A binder at this site on the DUF2141 domain-containing protein from Pseudomonas sp. TTU2014-080ASC has to suit a chemically mixed surface. The target's strands present nonpolar and aromatic groups such as Y24, V42 and F65, while its loops add P38, the amide of Q37 and the acids D54 and E73. The structures and binding effects described here are all computed, not measured.

Target: MGRQSYAGDVLVTVEGIQATATLYGALVNSTSGDWAQPALQVSRNEGETLHFADVPAGEYAIQVFQDLNGNAELDQSRRGVPLEPVGFSGNPSLFNGKPSADKARFEHGSADTQVSIRLRQPKKRN

Starting nanobody: EVQLVESGGGLVQAGGSLRLFCAASGFTLSNDATAWLRQAPGKRREWVALINPEGKTYYADSVKDRFTISRDNAKNTVSLQMNSLKPEDTAIYFCARAKGITKQLWGQGTQVTVSS

The predicted pose of the binder on its target:
Amino acid sequence: MGRQSYAGDVLVTVEGIQATATLYGALVNSTSGDWAQPALQVSRNEGETLHFADVPAGEYAIQVFQDLNGNAELDQSRRGVPLEPVGFSGNPSLFNGKPSADKARFEHGSADTQVSIRLRQPKKRN
Amino acid sequence: EVQLVESGGGLVQAGGSLRLFCAASGFTLSNDATAWLRQAPGKRREWVALINPEGKTYYADSVKDRFTISRDNAKNTVSLQMNSLKPEDTAIYFCARAKGITKQLWGQGTQVTVSS
């Protein structure tokens, strides 16, 4: 041991899927607490898993959504309320709305990391 | 029409310094967070530094205290001052901003090579 060049994968299992739609996930550093930063990796899948390859050791956060209308973006109301299923690493409380990235923080070492994320379904509107 | 263009890369000896620049056209840099990322040969890109609209800065542990990100609003540029360079800092360096959760605006990258 002693080499720092090894990087494992981050493997995400998404629970609570109720509709067939593309999953998207964005991996970001958790240091700033902001989601509004360039993602380190973006992953998409038609199934229930997401894969981020060769992630260096560090602290990260992941947000996921199902893209119900095929526009590859998370649809939101004027007040910023998600109109599509969303989830965050660590499964933080969503009582007060979207958590900051540091509330979704997880640690990743040199080996593969498994992350389970539960989708929150949007309330019906219009 | 919107672009990010990196410059300032080159070959430098270990222990040396280099300054990278990222120039934006078609939009105002200070309205969004700007990040520097890097990609070494055969590896995935990793984040390096971030400056948010308010001017707060954040760094990866591997570069903390050696690299400094800053923004010049008058020139619409972000720069990365890199001191005490190590061979493991060898990579293509990109500046980037988010265009949404799944989309990013990237520059073409600038090569930094640190020889021992």
């Amino acid at each position: 041991m002693g080499r720092q060049s090894y990087a494992g994968d981050v493997l995400v299992t998404v629970e609570g899927i109720q509709a067939t739609a593309t999953l998207y996930g964005a991996l970001v550093n958790s240091t700033s607490g902001d989601w509004a930063q360039p993602a380190l990796q973006v992953s998409r899948n038609e199934g229930e898993t997401l894969h981020f390859a060769d992630v260096p050791a560090g602290e990260y956060a992941i947000q996921v959504f199902q893209d119900l209308n095929g526009n590859a973006e998370l649809d939101q109301s004027r007040r910023g309320v998600p109109l599509e299923p969303v989830g965050f690493s660590g499964n933080p409380s969503l009582f007060n709305g979207k958590p900051s990235a540091d509330k979704a923080r997880f640690e990743h070492g040199s080996a593969d990391t498994q992350v389970s994320i539960r989708l929150r379904q949007p309330k019906k509107r219009n | 029409e919107v672009q990010l263009v990196e410059s300032g890369g080159g070959l430098v000896q270990a222990g040396g310094s280099l300054r990278l620049f990222c120039a934006a056209s078609g939009f105002t840099l200070s309205n969004d967070a700007t990040a520097w990322l890097r990609q070494a040969p055969g590896k995935r890109r990793e984040w390096v530094a971030l400056i948010n609209p308010e001017g707060k800065t954040y760094y990866a542990d591997s570069v903390k205290d050696r690299f400094t990100i800053s923004r010049d609003n008058a020139k619409n540029t972000v720069s990365l001052q890199m001191n005490s360079l190590k061979p493991e800092d060898t990579a293509i360096y990109f500046c980037a901003r988010a265009k949404g959760i799944t989309k990013q605006l990237w520059g073409q990258g600038t090569q930094v090579t640190v020889s021992s």

Both chains are numbered sequentially, without an antibody numbering scheme. The starting nanobody is the parent sequence until a design improves on it.

A33→P/G100→T is predicted to weaken binding. In CDR1, proline turns a glancing contact with target A36 into real packing, but in CDR3, threonine loses the glycine's faint touch on target E73. Its neighbours shift too: binder I101 gains target A26 but gives up L74, and binder T102 leaves target V42. A branched residue at 100 may disturb the loop, though neither edit is tested alone.

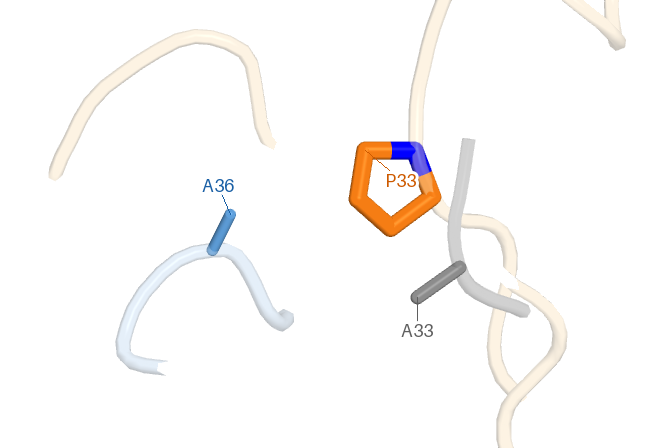
A33→P beside target A36, with the old side chain gray, the new one orange and target residues blue. Only one of the repeated predictions is pictured each time, with dashes for its possible hydrogen bonds; the discussion ignores those that don't recur across predictions.

I101→H/T102→W/Q104→F is predicted to impair binding severely. In the parent sequence, I101 lies against target Q63, F65 and L74, T102 hydrogen-bonds to target E73 and the A72 backbone, and Q104 bonds to the target's A39 backbone. With rings at all these CDR3 positions the complex cannot be placed reliably, perhaps because bulk displaces well-positioned polar groups.

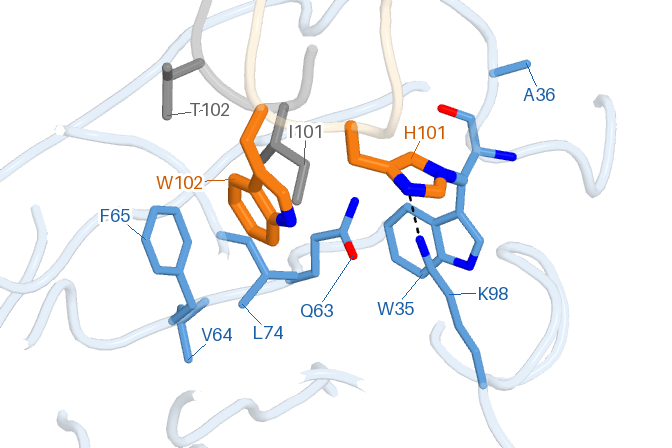
T102→W and I101→H with target residues including W35, Q63, F65 and L74.

With P53→R/T102→S, binding is predicted to weaken. Binder position 53, in CDR2, makes no lasting contact as either residue. Serine at 102 keeps the bond to the target's A72 backbone but loses the E73 bond and the packing against Y24, V42 and F65. Threonine's methyl group probably both fills space and orients the hydroxyl.

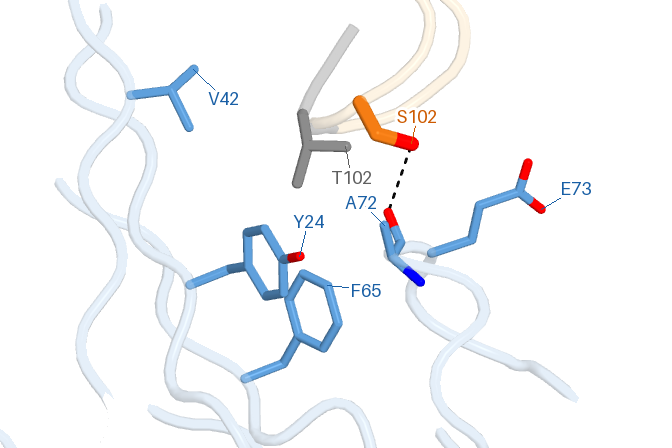
T102→S among target Y24, V42, F65, A72 and E73.

I101→W/K103→R/Q104→V is predicted to weaken binding greatly, and yields no dependable model of the complex. Binder K103 only grazes target E73, so the larger changes are likely the other two: tryptophan may be too big for the isoleucine's place, and valine has no side-chain group to bond to the target's A39 backbone.

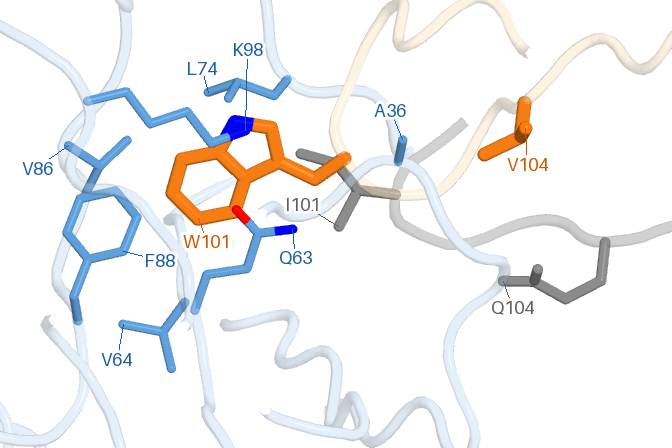
I101→W and Q104→V with target residues including A36, Q63, V64 and L74.

R97→T/A98→D/I101→V is also predicted to impair binding sharply. In the parent sequence, R97 skims target P38 and A98 rests against target Q37. The new arrangement is uncertain, but the edits remove a positive charge and add a negative one in a loop near acidic target E73, while shortening the side chain that reaches target F65.

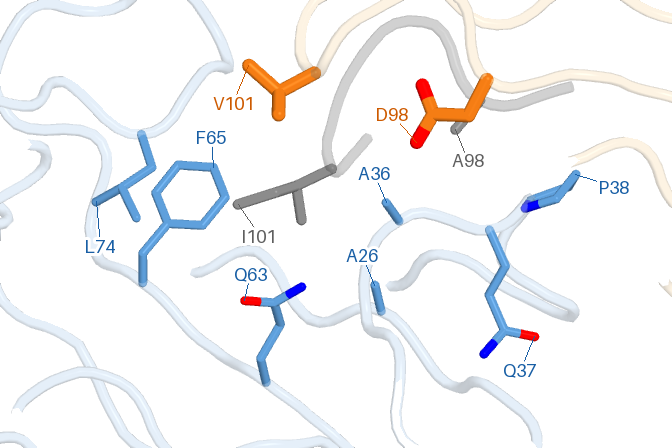
I101→V and A98→D laid onto the parent's pose, near target Q37, P38, Q63, F65 and L74.

For A96→V/Q104→R, a large loss of binding is predicted. Binder A96 and Q104 both sit against target P38, and the variant finds no trustworthy pose. Enlarging both may crowd the rigid proline ring and disrupt the adjacent backbone hydrogen bond.

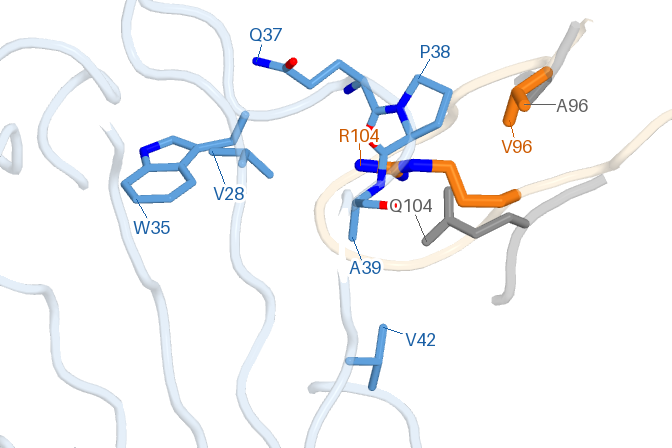
Q104→R and A96→V laid onto the parent's pose, near target Q37, P38 and A39.

K103→N/Q104→M is predicted to weaken binding, again without a well-defined complex. Asparagine removes a positive charge near target E73. Methionine is about as long as glutamine but lacks its amide, which suggests that shape alone is not enough beside target A39.

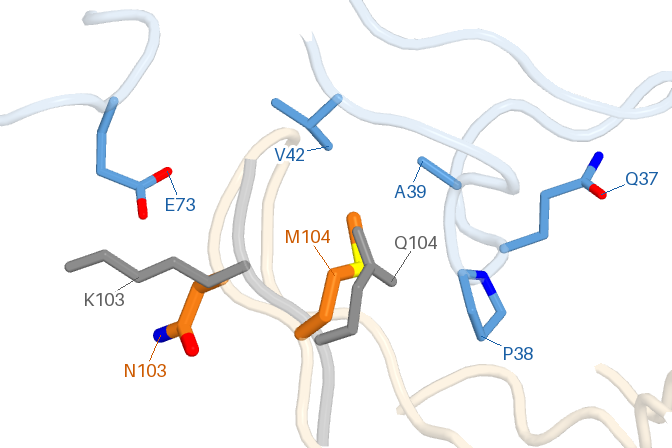
Q104→M and K103→N with target Q37, P38, A39, V42 and E73.

A96→F/R97→V is predicted to impair binding heavily. Both original residues border target P38, the alanine closely and the arginine loosely. No reliable pose emerges, and a plausible reason is that a phenyl ring cannot fit where a methyl group already meets the target.

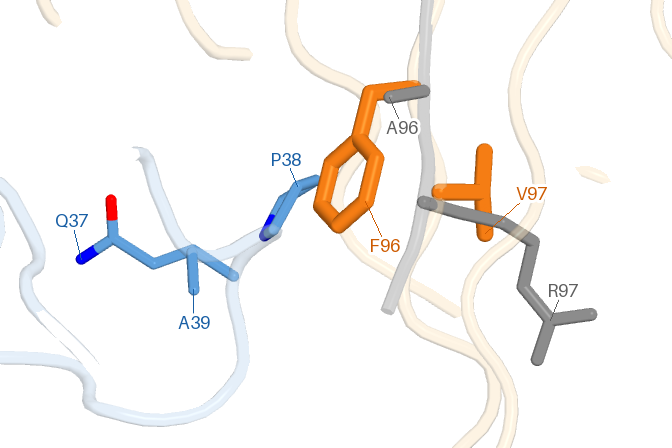
A96→F and R97→V laid onto the parent's pose, near target Q37, P38 and A39.

A33→P/R97→K/A98→R is predicted to strengthen binding, and becomes the parent sequence. Binder P33 settles against target A36, K97 keeps the marginal contact with target P38, and R98 spans target A36 and Q37, where alanine reached only Q37. Arginine's long chain seems suited to lying along this loop. P33 also appears in an earlier design with weaker predicted binding, so it does not guarantee a gain.

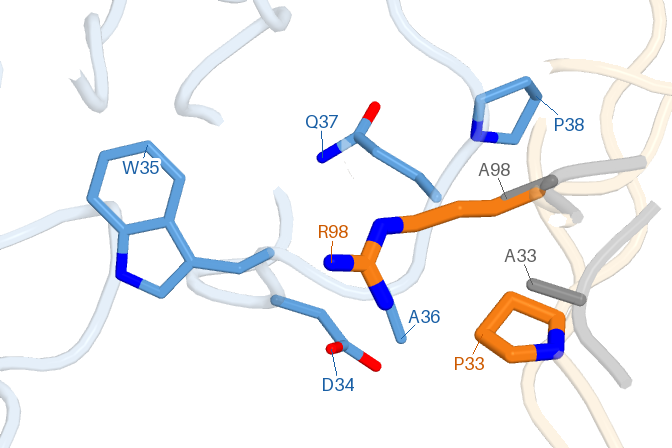
A98→R and A33→P along the target loop from D34 to P38.

R98→N/G100→P is predicted to weaken binding drastically, leaving the binder's position unresolved. Asparagine is probably too short to cover target A36 and Q37 as arginine does, and proline restricts the CDR3 backbone where glycine passes close to target E73.

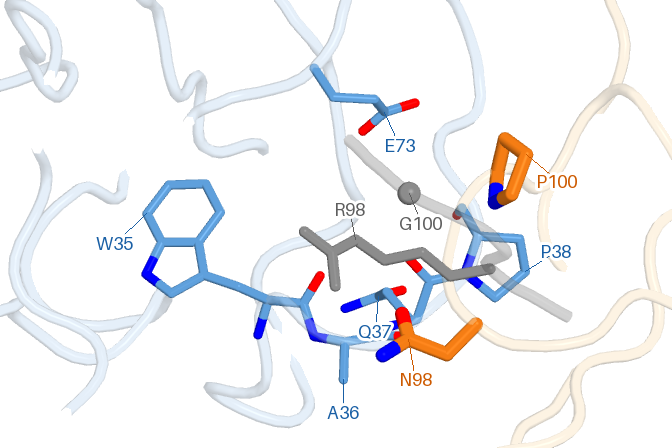
R98→N and G100→P laid onto the parent's pose, near target A36, Q37 and E73.

G55→D/I101→F is predicted to improve binding, and both edits are carried forward. Binder position 55, in CDR2, stays clear of the target. F101 keeps target Q63 and F65, trades L74 for Y24, G25, A26 and V64, and bonds through its backbone to target E73. Binder R98 also gains bonds to the target backbone at W35 and Q37, while binder T102 loses target F65. A flat, nonpolar ring spreading across the strands is the likeliest explanation, although D55 could contribute indirectly.

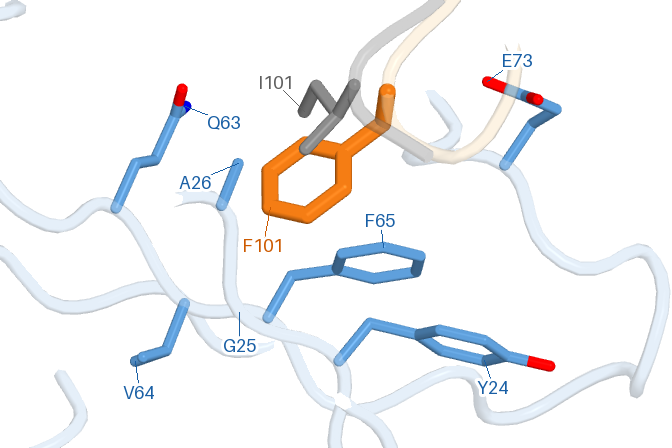
I101→F among target Y24, G25, A26, Q63, V64, F65 and E73.

With G100→R/F101→D/K103→S, predicted binding falls steeply. Binder R100 forms a salt bridge with target E73, which S103 no longer touches. D101 bonds to the target's L74 backbone, but of the ring's packing partners it keeps only F65. The new polar contacts apparently cannot repay the loss of a broad nonpolar contact and the cost of putting a carboxylate there.

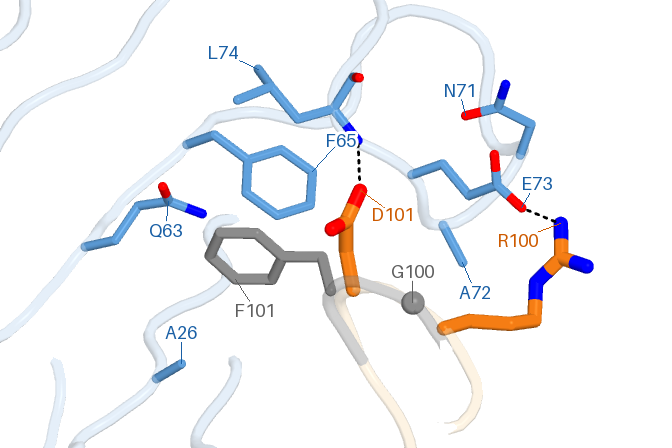
F101→D and G100→R with target residues including A26, Q63, F65, E73 and L74.

A35→V/G100→S is predicted to strengthen binding, making this the new parent sequence. In CDR1, valine keeps the contact with target P38 and offers it more nonpolar surface, while S100 converts a passing touch on target E73 into a hydrogen bond. Binder P33 now reaches target D34, and framework W47 meets target L40 and bonds to target Q37, although binder R98 loses its bond to the Q37 backbone. Either edit could account for the gain.

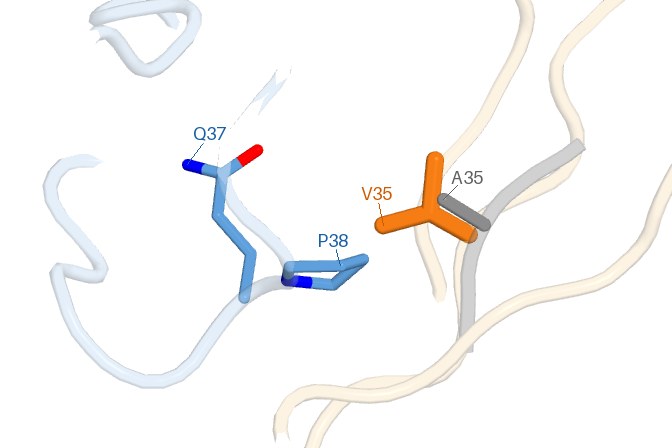
A35→V beside target Q37 and P38.

R98→V/T102→S is predicted to impair binding profoundly, and no credible pose is found. Valine likely lacks the reach to span target A36 and Q37, while serine again removes the methyl group from the residue facing target Y24 and V42.

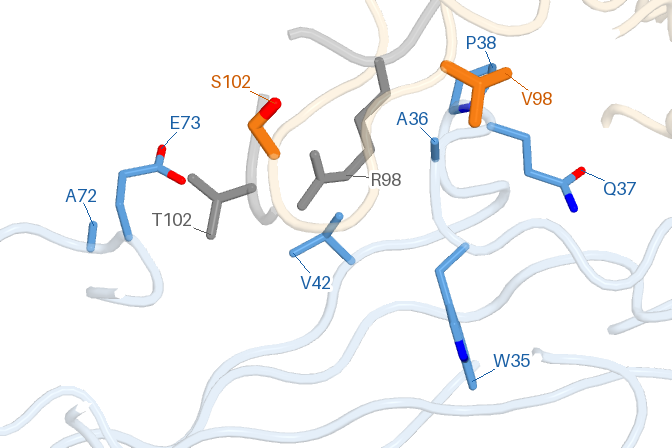
T102→S and R98→V laid onto the parent's pose, near target A36, Q37, V42, A72 and E73.

L50→R/K97→Y/R98→Y is predicted to weaken binding markedly. In the parent sequence, CDR2 residue L50 fits against target S32 and Q37, with K97 and R98 flanking the same target loop. The variant cannot be positioned with confidence, possibly because a charge replaces the leucine as stiff rings replace flexible chains.

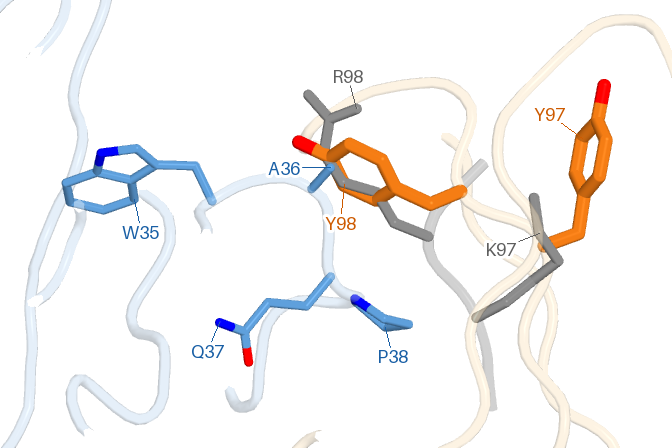
R98→Y and K97→Y beside target W35, A36, Q37 and P38.

K97→R/R98→A is predicted to impair binding substantially. It restores the starting residues at both positions, yet the complex is no longer well defined. Since binder position 97 only brushes target P38 as either residue, the loss of R98 along target A36 and Q37 is the more likely cause. The contacts do not explain why the starting nanobody tolerates this pair.

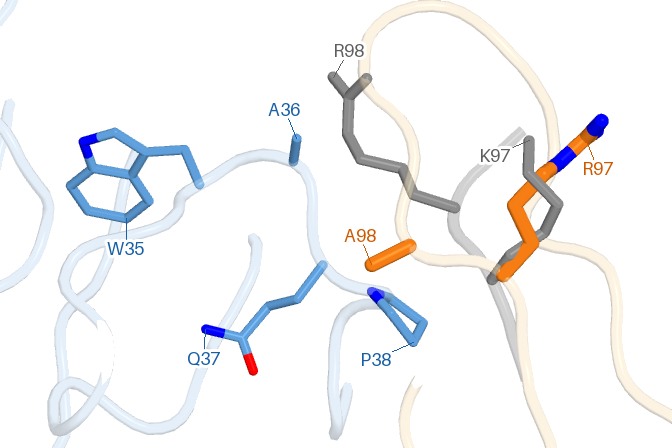
R98→A and K97→R laid onto the parent's pose, near target W35, A36, Q37 and P38.

The best design overall carries A33→P/A35→V/G55→D/R97→K/A98→R/G100→S/I101→F. It has a confidently modelled interface and is predicted to bind far more strongly than the starting nanobody.

Final nanobody: EVQLVESGGGLVQAGGSLRLFCAASGFTLSNDPTVWLRQAPGKRREWVALINPEDKTYYADSVKDRFTISRDNAKNTVSLQMNSLKPEDTAIYFCAKRKSFTKQLWGQGTQVTVSS

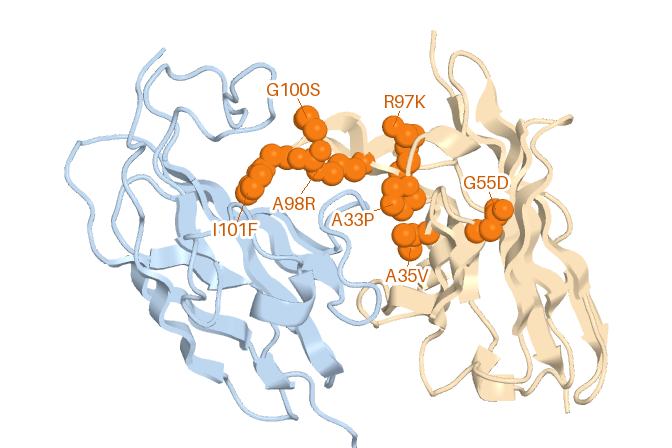
The whole final complex, with the target pale blue, the binder pale orange and side chains that differ from the start as orange spheres.

The predictions favor an interface led by CDR3. On the target's strands, they favor phenylalanine at binder 101 and threonine at 102, whose hydroxyl can serve the nearby A72 and E73, with a small hydrogen-bonding residue at 100. Around target P38 they favor compact nonpolar residues at binder 35 and 96, and glutamine at 104 to meet the target's A39 backbone. Along target A36 and Q37, they favor the long arginine at binder 98, with proline at 33. Binder W47, L50 and Y58 provide supporting contacts, and R44 pairs with target D54, though of these only L50 is ever edited.

Because edits always come in groups, the warnings apply to combinations. The predictions disfavor designs that enlarge binder 96, replace Q104 or R98, trim T102 to serine, put threonine or proline at 100, or trade the nonpolar contact at 101 for a charge.